# Minibinder edits against a Sphingomonas peptidase A2 domain-containing protein

Target, a peptidase A2 domain-containing protein from Sphingomonas (possibly a single domain): MRQITGSLNAHRQMVIDVVVQPAQVFVPGVEPTPWVPASNVSILRGLIDTGAGGTCITRSAARAMGLRPRGKARVGGVSGIEYHNRYRFVLGALYEDKGERGYFWFDEVNGADFRDNDDFDVLIGMDVIGQGDLHVFRSGRFTWELY

Starting minibinder: MKVKFYNEKVELLKQIDDVPVSDSFRKMLKDQIDLSNEEAIDDFMDDANEVVKEILKELGLENMDLDDFDIAPGGILVMTVLDEDGKEYTIVLQ

The predicted pose of the binder on its target:
């Protein structure tokens, strides 16, 4: 069991350190190579959002991590059609265990883009949160237990 | 380029040996899209949608929609398409 601990920030948000890397591409008739975590990846801000069903990544973070768009969701509007990029990536959460740092790697994420903002790079939804046990305490502490 | 069409169990249903694609599209598949350039991303997406429409027309499957895609090493385009019932199929262009 790995555990992530933190405290709510000034906006009462749960923000943790995360890493992102491209997912492997499956080609029919080709045996997949096992995915291997990269070393020395850039750390991003992950907002834990229990109100979100799916995980999202900002456009700037997707570019910085070398993610390629893999499709678009079309959204019609008064001034025309808007497209939102979709990405497939592997998400890792930074943990510390007995003074050693590491990454807990989640199942592959299929996430939409999100507008760049000052609060987060990755919005972590229930598709990822539910892979562990999240506890939010009255004190403003939180723990996320990952198995 | 060669097109292979697979069902949800990854069984090959059909193959087209020579589908014409532009040299610029081949280059984008091989050289990867400039991810710092939003215009380049939008141009690729437009080109990919047009190529998919032509492939679906050649397959007699004009009522399917492109769901997502990936590009494998060597410029192999792997696409997921959905029929009217939401059933998934895979198109490989290489």

All structures and outcomes here are model predictions, not experimental measurements.

## S36F

S36F leaves predicted binding essentially unchanged. The binder's loop serine only grazes target R63, while phenylalanine rests against target L67 and hydrogen-bonds to R63 through backbone. Binder L35 loses R63, which may offset the gain. The starting design remains the incumbent.

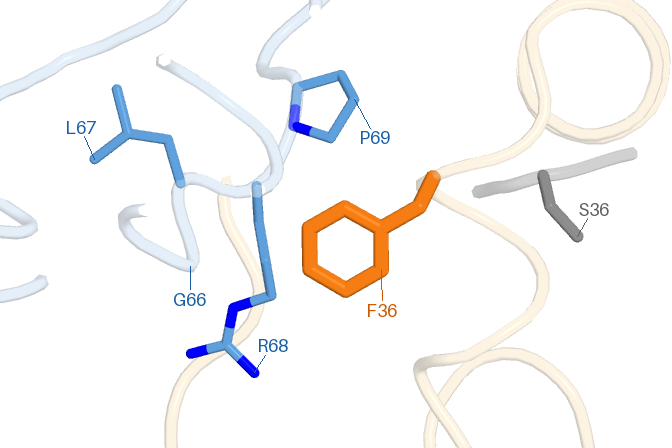
S36F near target G66, L67, R68 and P69, with the old binder overlaid on the new pose (old side chain gray, new orange, target blue). Only one of the repeated predictions is pictured each time, with dashes for its possible hydrogen bonds; some don't hold up in repeat predictions, and the text doesn't count them.

## E38R and A72N

This pair is predicted to weaken binding and is dropped. In the incumbent, helix residue E38 forms a salt bridge with target R59, and strand residue A72 sits against target V25. The variant has no reliable pose. Charge repulsion and a polar amide against valine are both plausible causes.

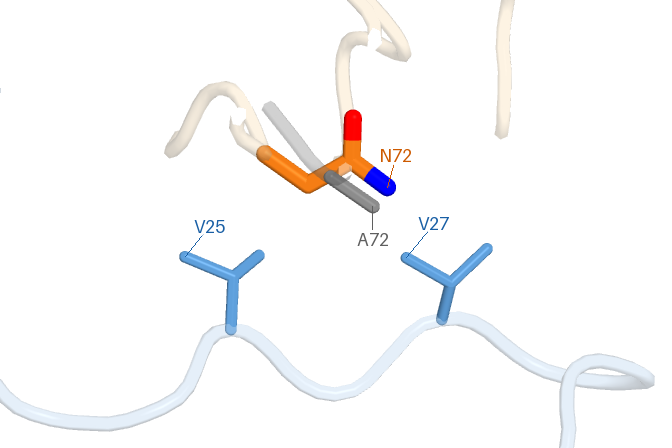
A72N beside target V25 and V27.

## Q32N, F69Y and I71D

With these edits, the modelled interaction holds level, and the incumbent stays. The shorter N32 gives up the binder loop's hydrogen bond to target R68, but strand residue D71 gains a salt bridge to that arginine, perhaps compensating. Binder Y69 still touches target R70, though without phenylalanine's backbone pairing or its contacts with target P69 and G71.

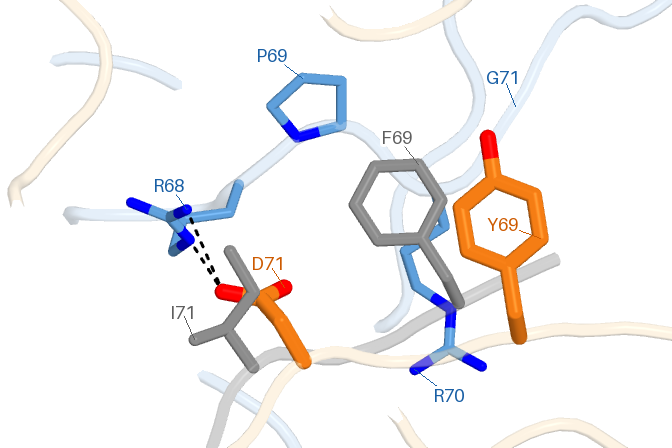
F69Y and I71D with target R68, P69, R70 and G71.

## E38S, I71P and A72F

This variant is computed to be strongly unfavorable and is discarded. No dependable pose emerges, so explanations are inferences. Serine cannot keep the salt bridge to target R59, proline may distort the binder's third strand, and phenylalanine may crowd target V25.

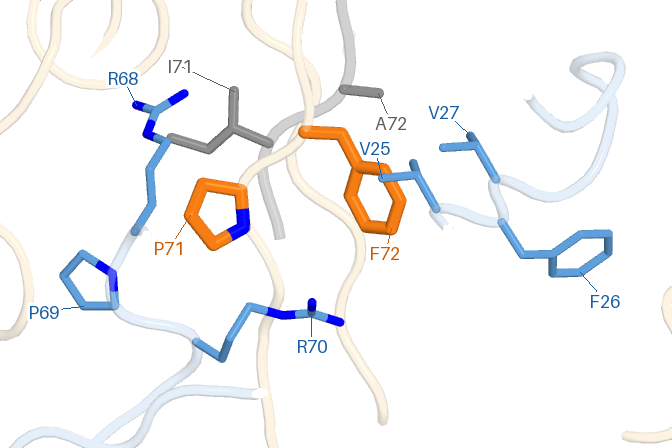
A72F and I71P near target V25 to V27 and R68 to R70.

## Y6F, I71S and A72Q

The modelled interaction gets weaker, so none of these carries forward. Binder Y6, on the first strand, originally contacts target P28, while I71 brushes target V25 and R68. The new pose is too uncertain to read, but this is another loss involving a larger residue at binder position 72.

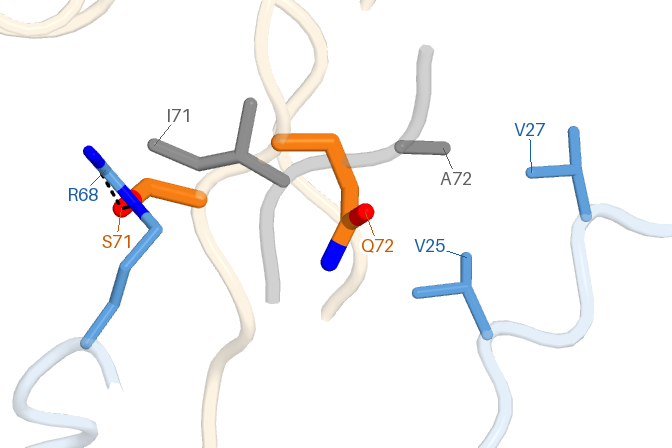
A72Q and I71S near target V25, V27 and R68.

## Q32N and V78I

Predicted binding barely moves, and the incumbent stands. Binder N32 loses target R68. On the fourth strand, I78 trades valine's contact with target V27 for glancing ones along V25 to P28. Neither the loop hydrogen bond nor that exact fit appears essential, although a new salt bridge from binder E38 to target K72 may compensate.

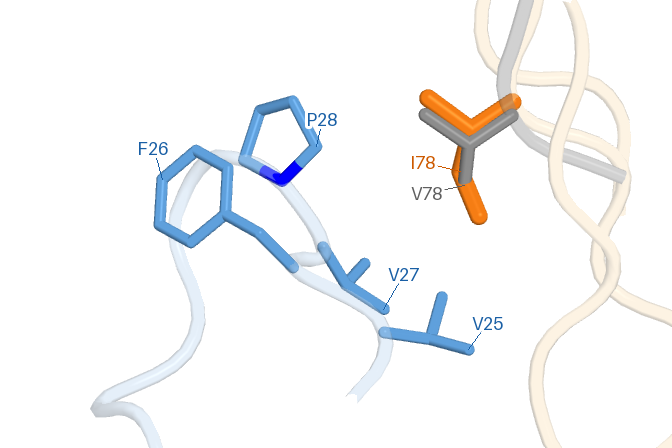
V78I beside target V25, F26, V27 and P28.

## D70L and A72L

These edits are predicted to weaken binding sharply and are set aside. Both third-strand positions originally touch target V25, and D70 also forms salt bridges with target R70 and R88. The variant cannot be placed reliably. Leucine cannot pair with those charges, and it may be too bulky at 72.

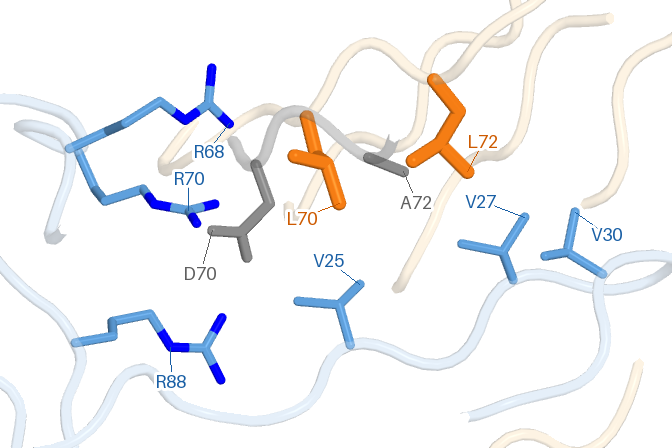
D70L and A72L among target V25, V27, V30, R68, R70 and R88.

## L35H and E38D

The pair is computed to be neutral and is not adopted. Binder H35 keeps leucine's contact with target R63, exchanging those with G66 and R68 for a hydrogen bond to the backbone of target L67. Binder D38 preserves the salt bridge to target R59, so a shorter acid seems adequate here.

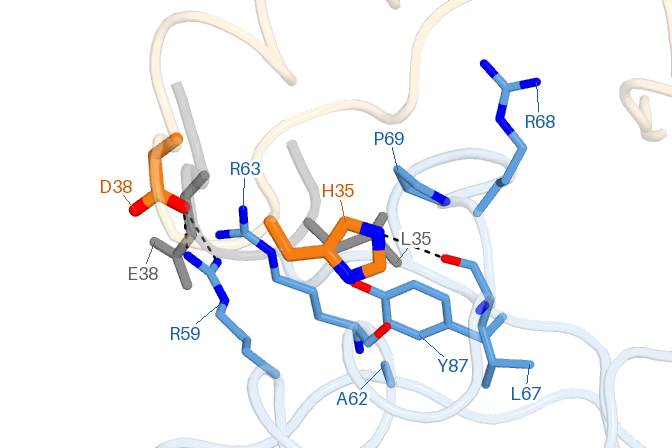
L35H and E38D near target R59, R63, L67 and P69, with the old binder overlaid on the new pose.

## S36F, D68W and T90M

Together these are predicted to strengthen binding, and the variant becomes the incumbent. On the third strand, W68 gives up aspartate's salt bridges to target R70 and R86 and spreads across target R70, R86, Y87, R88 and N110. On the fifth strand, M90 reaches target F26 as well as P28, while loop residue F36 leans on target R63. Broader packing may help, but no single edit can be credited.

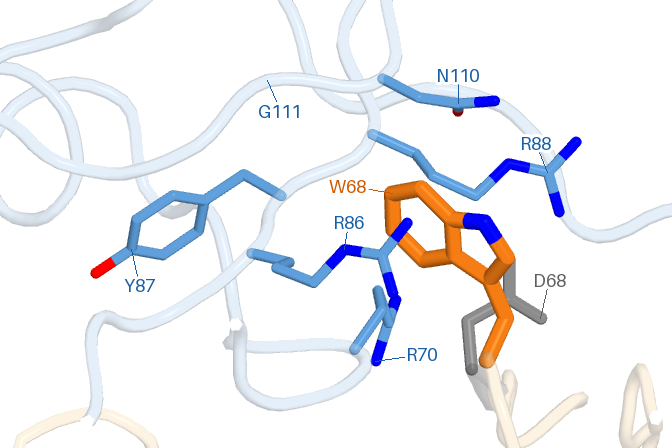
D68W with target R70, R86, Y87, R88, N110 and G111.

## V10L, I33T and D70R

The modelled interaction gets much weaker, and the incumbent is retained. Among the binder's loop residues, V10 had touched target F26 and P28, and I33 had skimmed target R68. Without a trustworthy pose, the likeliest explanation is D70R, which puts a positive charge where an acid paired with target R70 and R88.

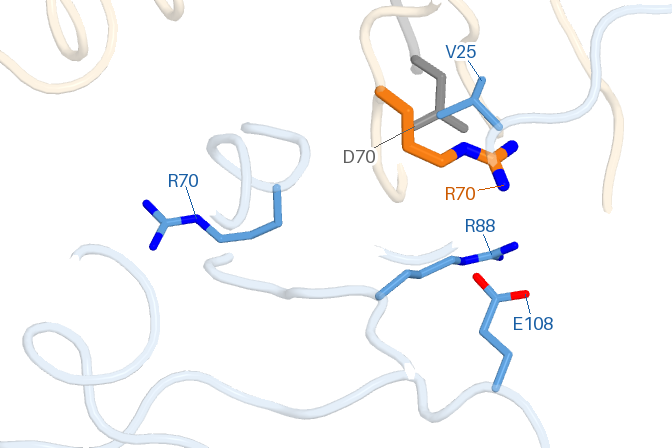
D70R near target V25, R70, R88 and E108.

## L35V and F69V

These edits make little predicted difference and are not kept. Binder V35 loses leucine's contacts with target R68 and P69. Binder V69 loses target G71 but keeps its packing and backbone hydrogen bond with target R70, suggesting that the aromatic ring is dispensable.

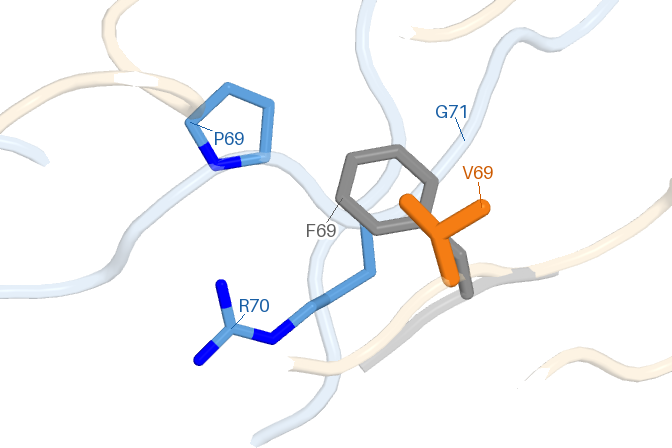
F69V beside target P69, R70 and G71.

## W68A and M90T

This pair is computed to be favorable and yields the new incumbent. Binder A68 only brushes target R70 and R86, and the restored T90 just reaches target P28. Meanwhile, binder F36 gains target A62 and Y87, and binder D34 forms a salt bridge with target R63. Shedding bulk may let that loop settle closer.

Tryptophan's broad contact was evidently unnecessary. This design differs from the neutral S36F variant only by D68A, suggesting that alanine suits position 68 better than aspartate when F36 is present.

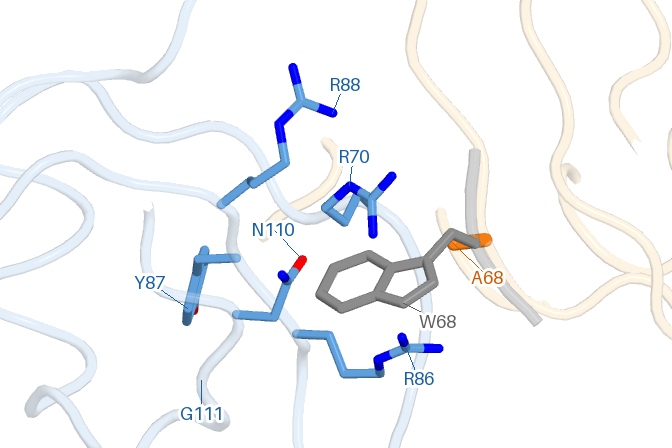
W68A with target R70, R86, Y87, R88, N110 and G111.

## I41L

With I41L, the modelled interaction gets stronger, and the edit carries forward. In the incumbent, this second-helix isoleucine contacts target K72. Leucine keeps that contact and adds target P69, while binder A68 settles against target R70. Moving the branch farther from the backbone probably fits this surface better.

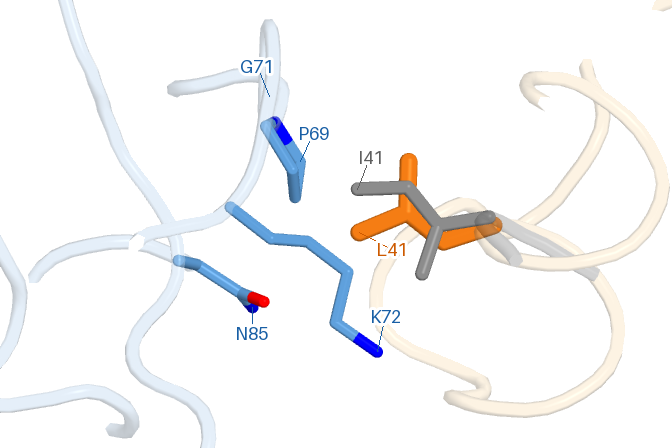
I41L among target P69, G71, K72 and N85.

## E38D, D47N and F69Y

This combination is computed to be highly unfavorable and is rejected. On the binder's second helix, D38 pairs with target R59 where glutamate paired with K72, and position 47 has no lasting target contact either way. Binder Y69 keeps its backbone pairing and adds a hydrogen bond to target P69's backbone, but binder A68 loses target R70. These modest shifts do not explain so large a drop.

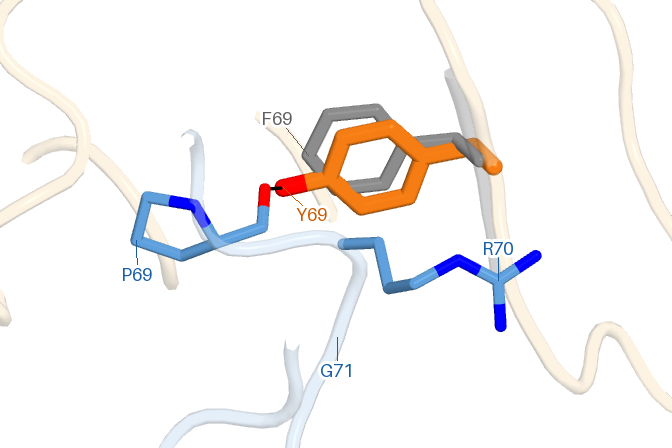
F69Y beside target P69, R70 and G71.

## V10N, F69Y and L77F

Predicted binding weakens greatly, leaving the incumbent in place. Binder N10 still touches target F26 and P28, and fourth-strand position 77 stays off the interface. Binder Y69 shifts its backbone pairing from target R70 to G71, while binder L41, M45 and D67 lose target K72, G71 and R86, respectively. The strand may have slipped, but tyrosine was tolerated in an earlier combination and cannot be blamed alone.

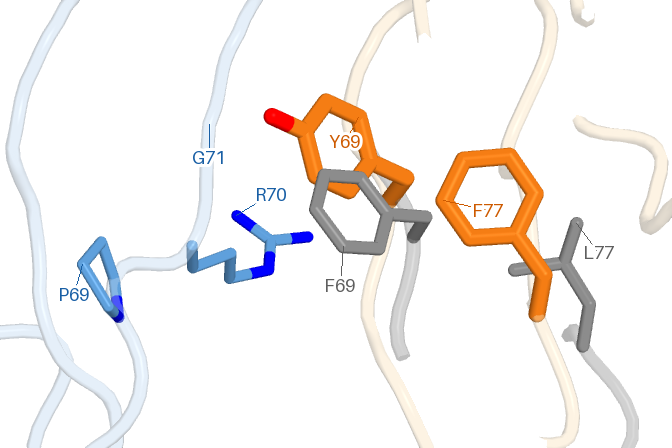
F69Y and L77F near target P69, R70 and G71.

## What the predictions favor

The best design carries S36F, I41L and D68A. It has a confidently modelled interface and is predicted to bind far more strongly than the starting design.

Its sequence: MKVKFYNEKVELLKQIDDVPVSDSFRKMLKDQIDLFNEEALDDFMDDANEVVKEILKELGLENMDLDAFDIAPGGILVMTVLDEDGKEYTIVLQ

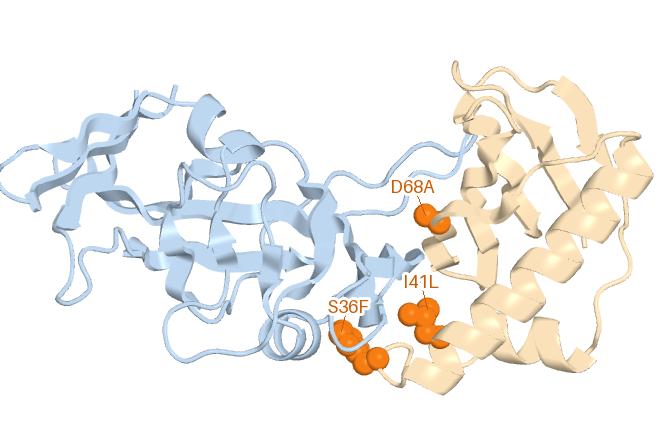
The whole final complex, with the target pale blue, the binder pale orange and side chains that differ from the start as orange spheres.

The predictions favor a binder strand that pairs with the backbone of target R70 through position 69, flanked by acids: D67 for target R86, and D70 for target R70 and R88. Position 68 does well as a small residue. On the binder's helix, E38 and D42 meet target K72, L41 covers target P69 and K72, and M45 covers G71.

In the binder's loop, D34 pairs with target R63, and aromatic F36 lies among target R59, A62, R63, L67, P69 and Y87, although S36F alone is neutral. The target's V25 to P28 loop takes largely nonpolar partners: binder Y6, V10, A72, I76, V78 and V92.

The predictions argue against enlarging binder A72, removing the acid at 38 or 70, and placing tyrosine at 69 in the best design. Each was tried only alongside other edits, so these cautions remain inferences.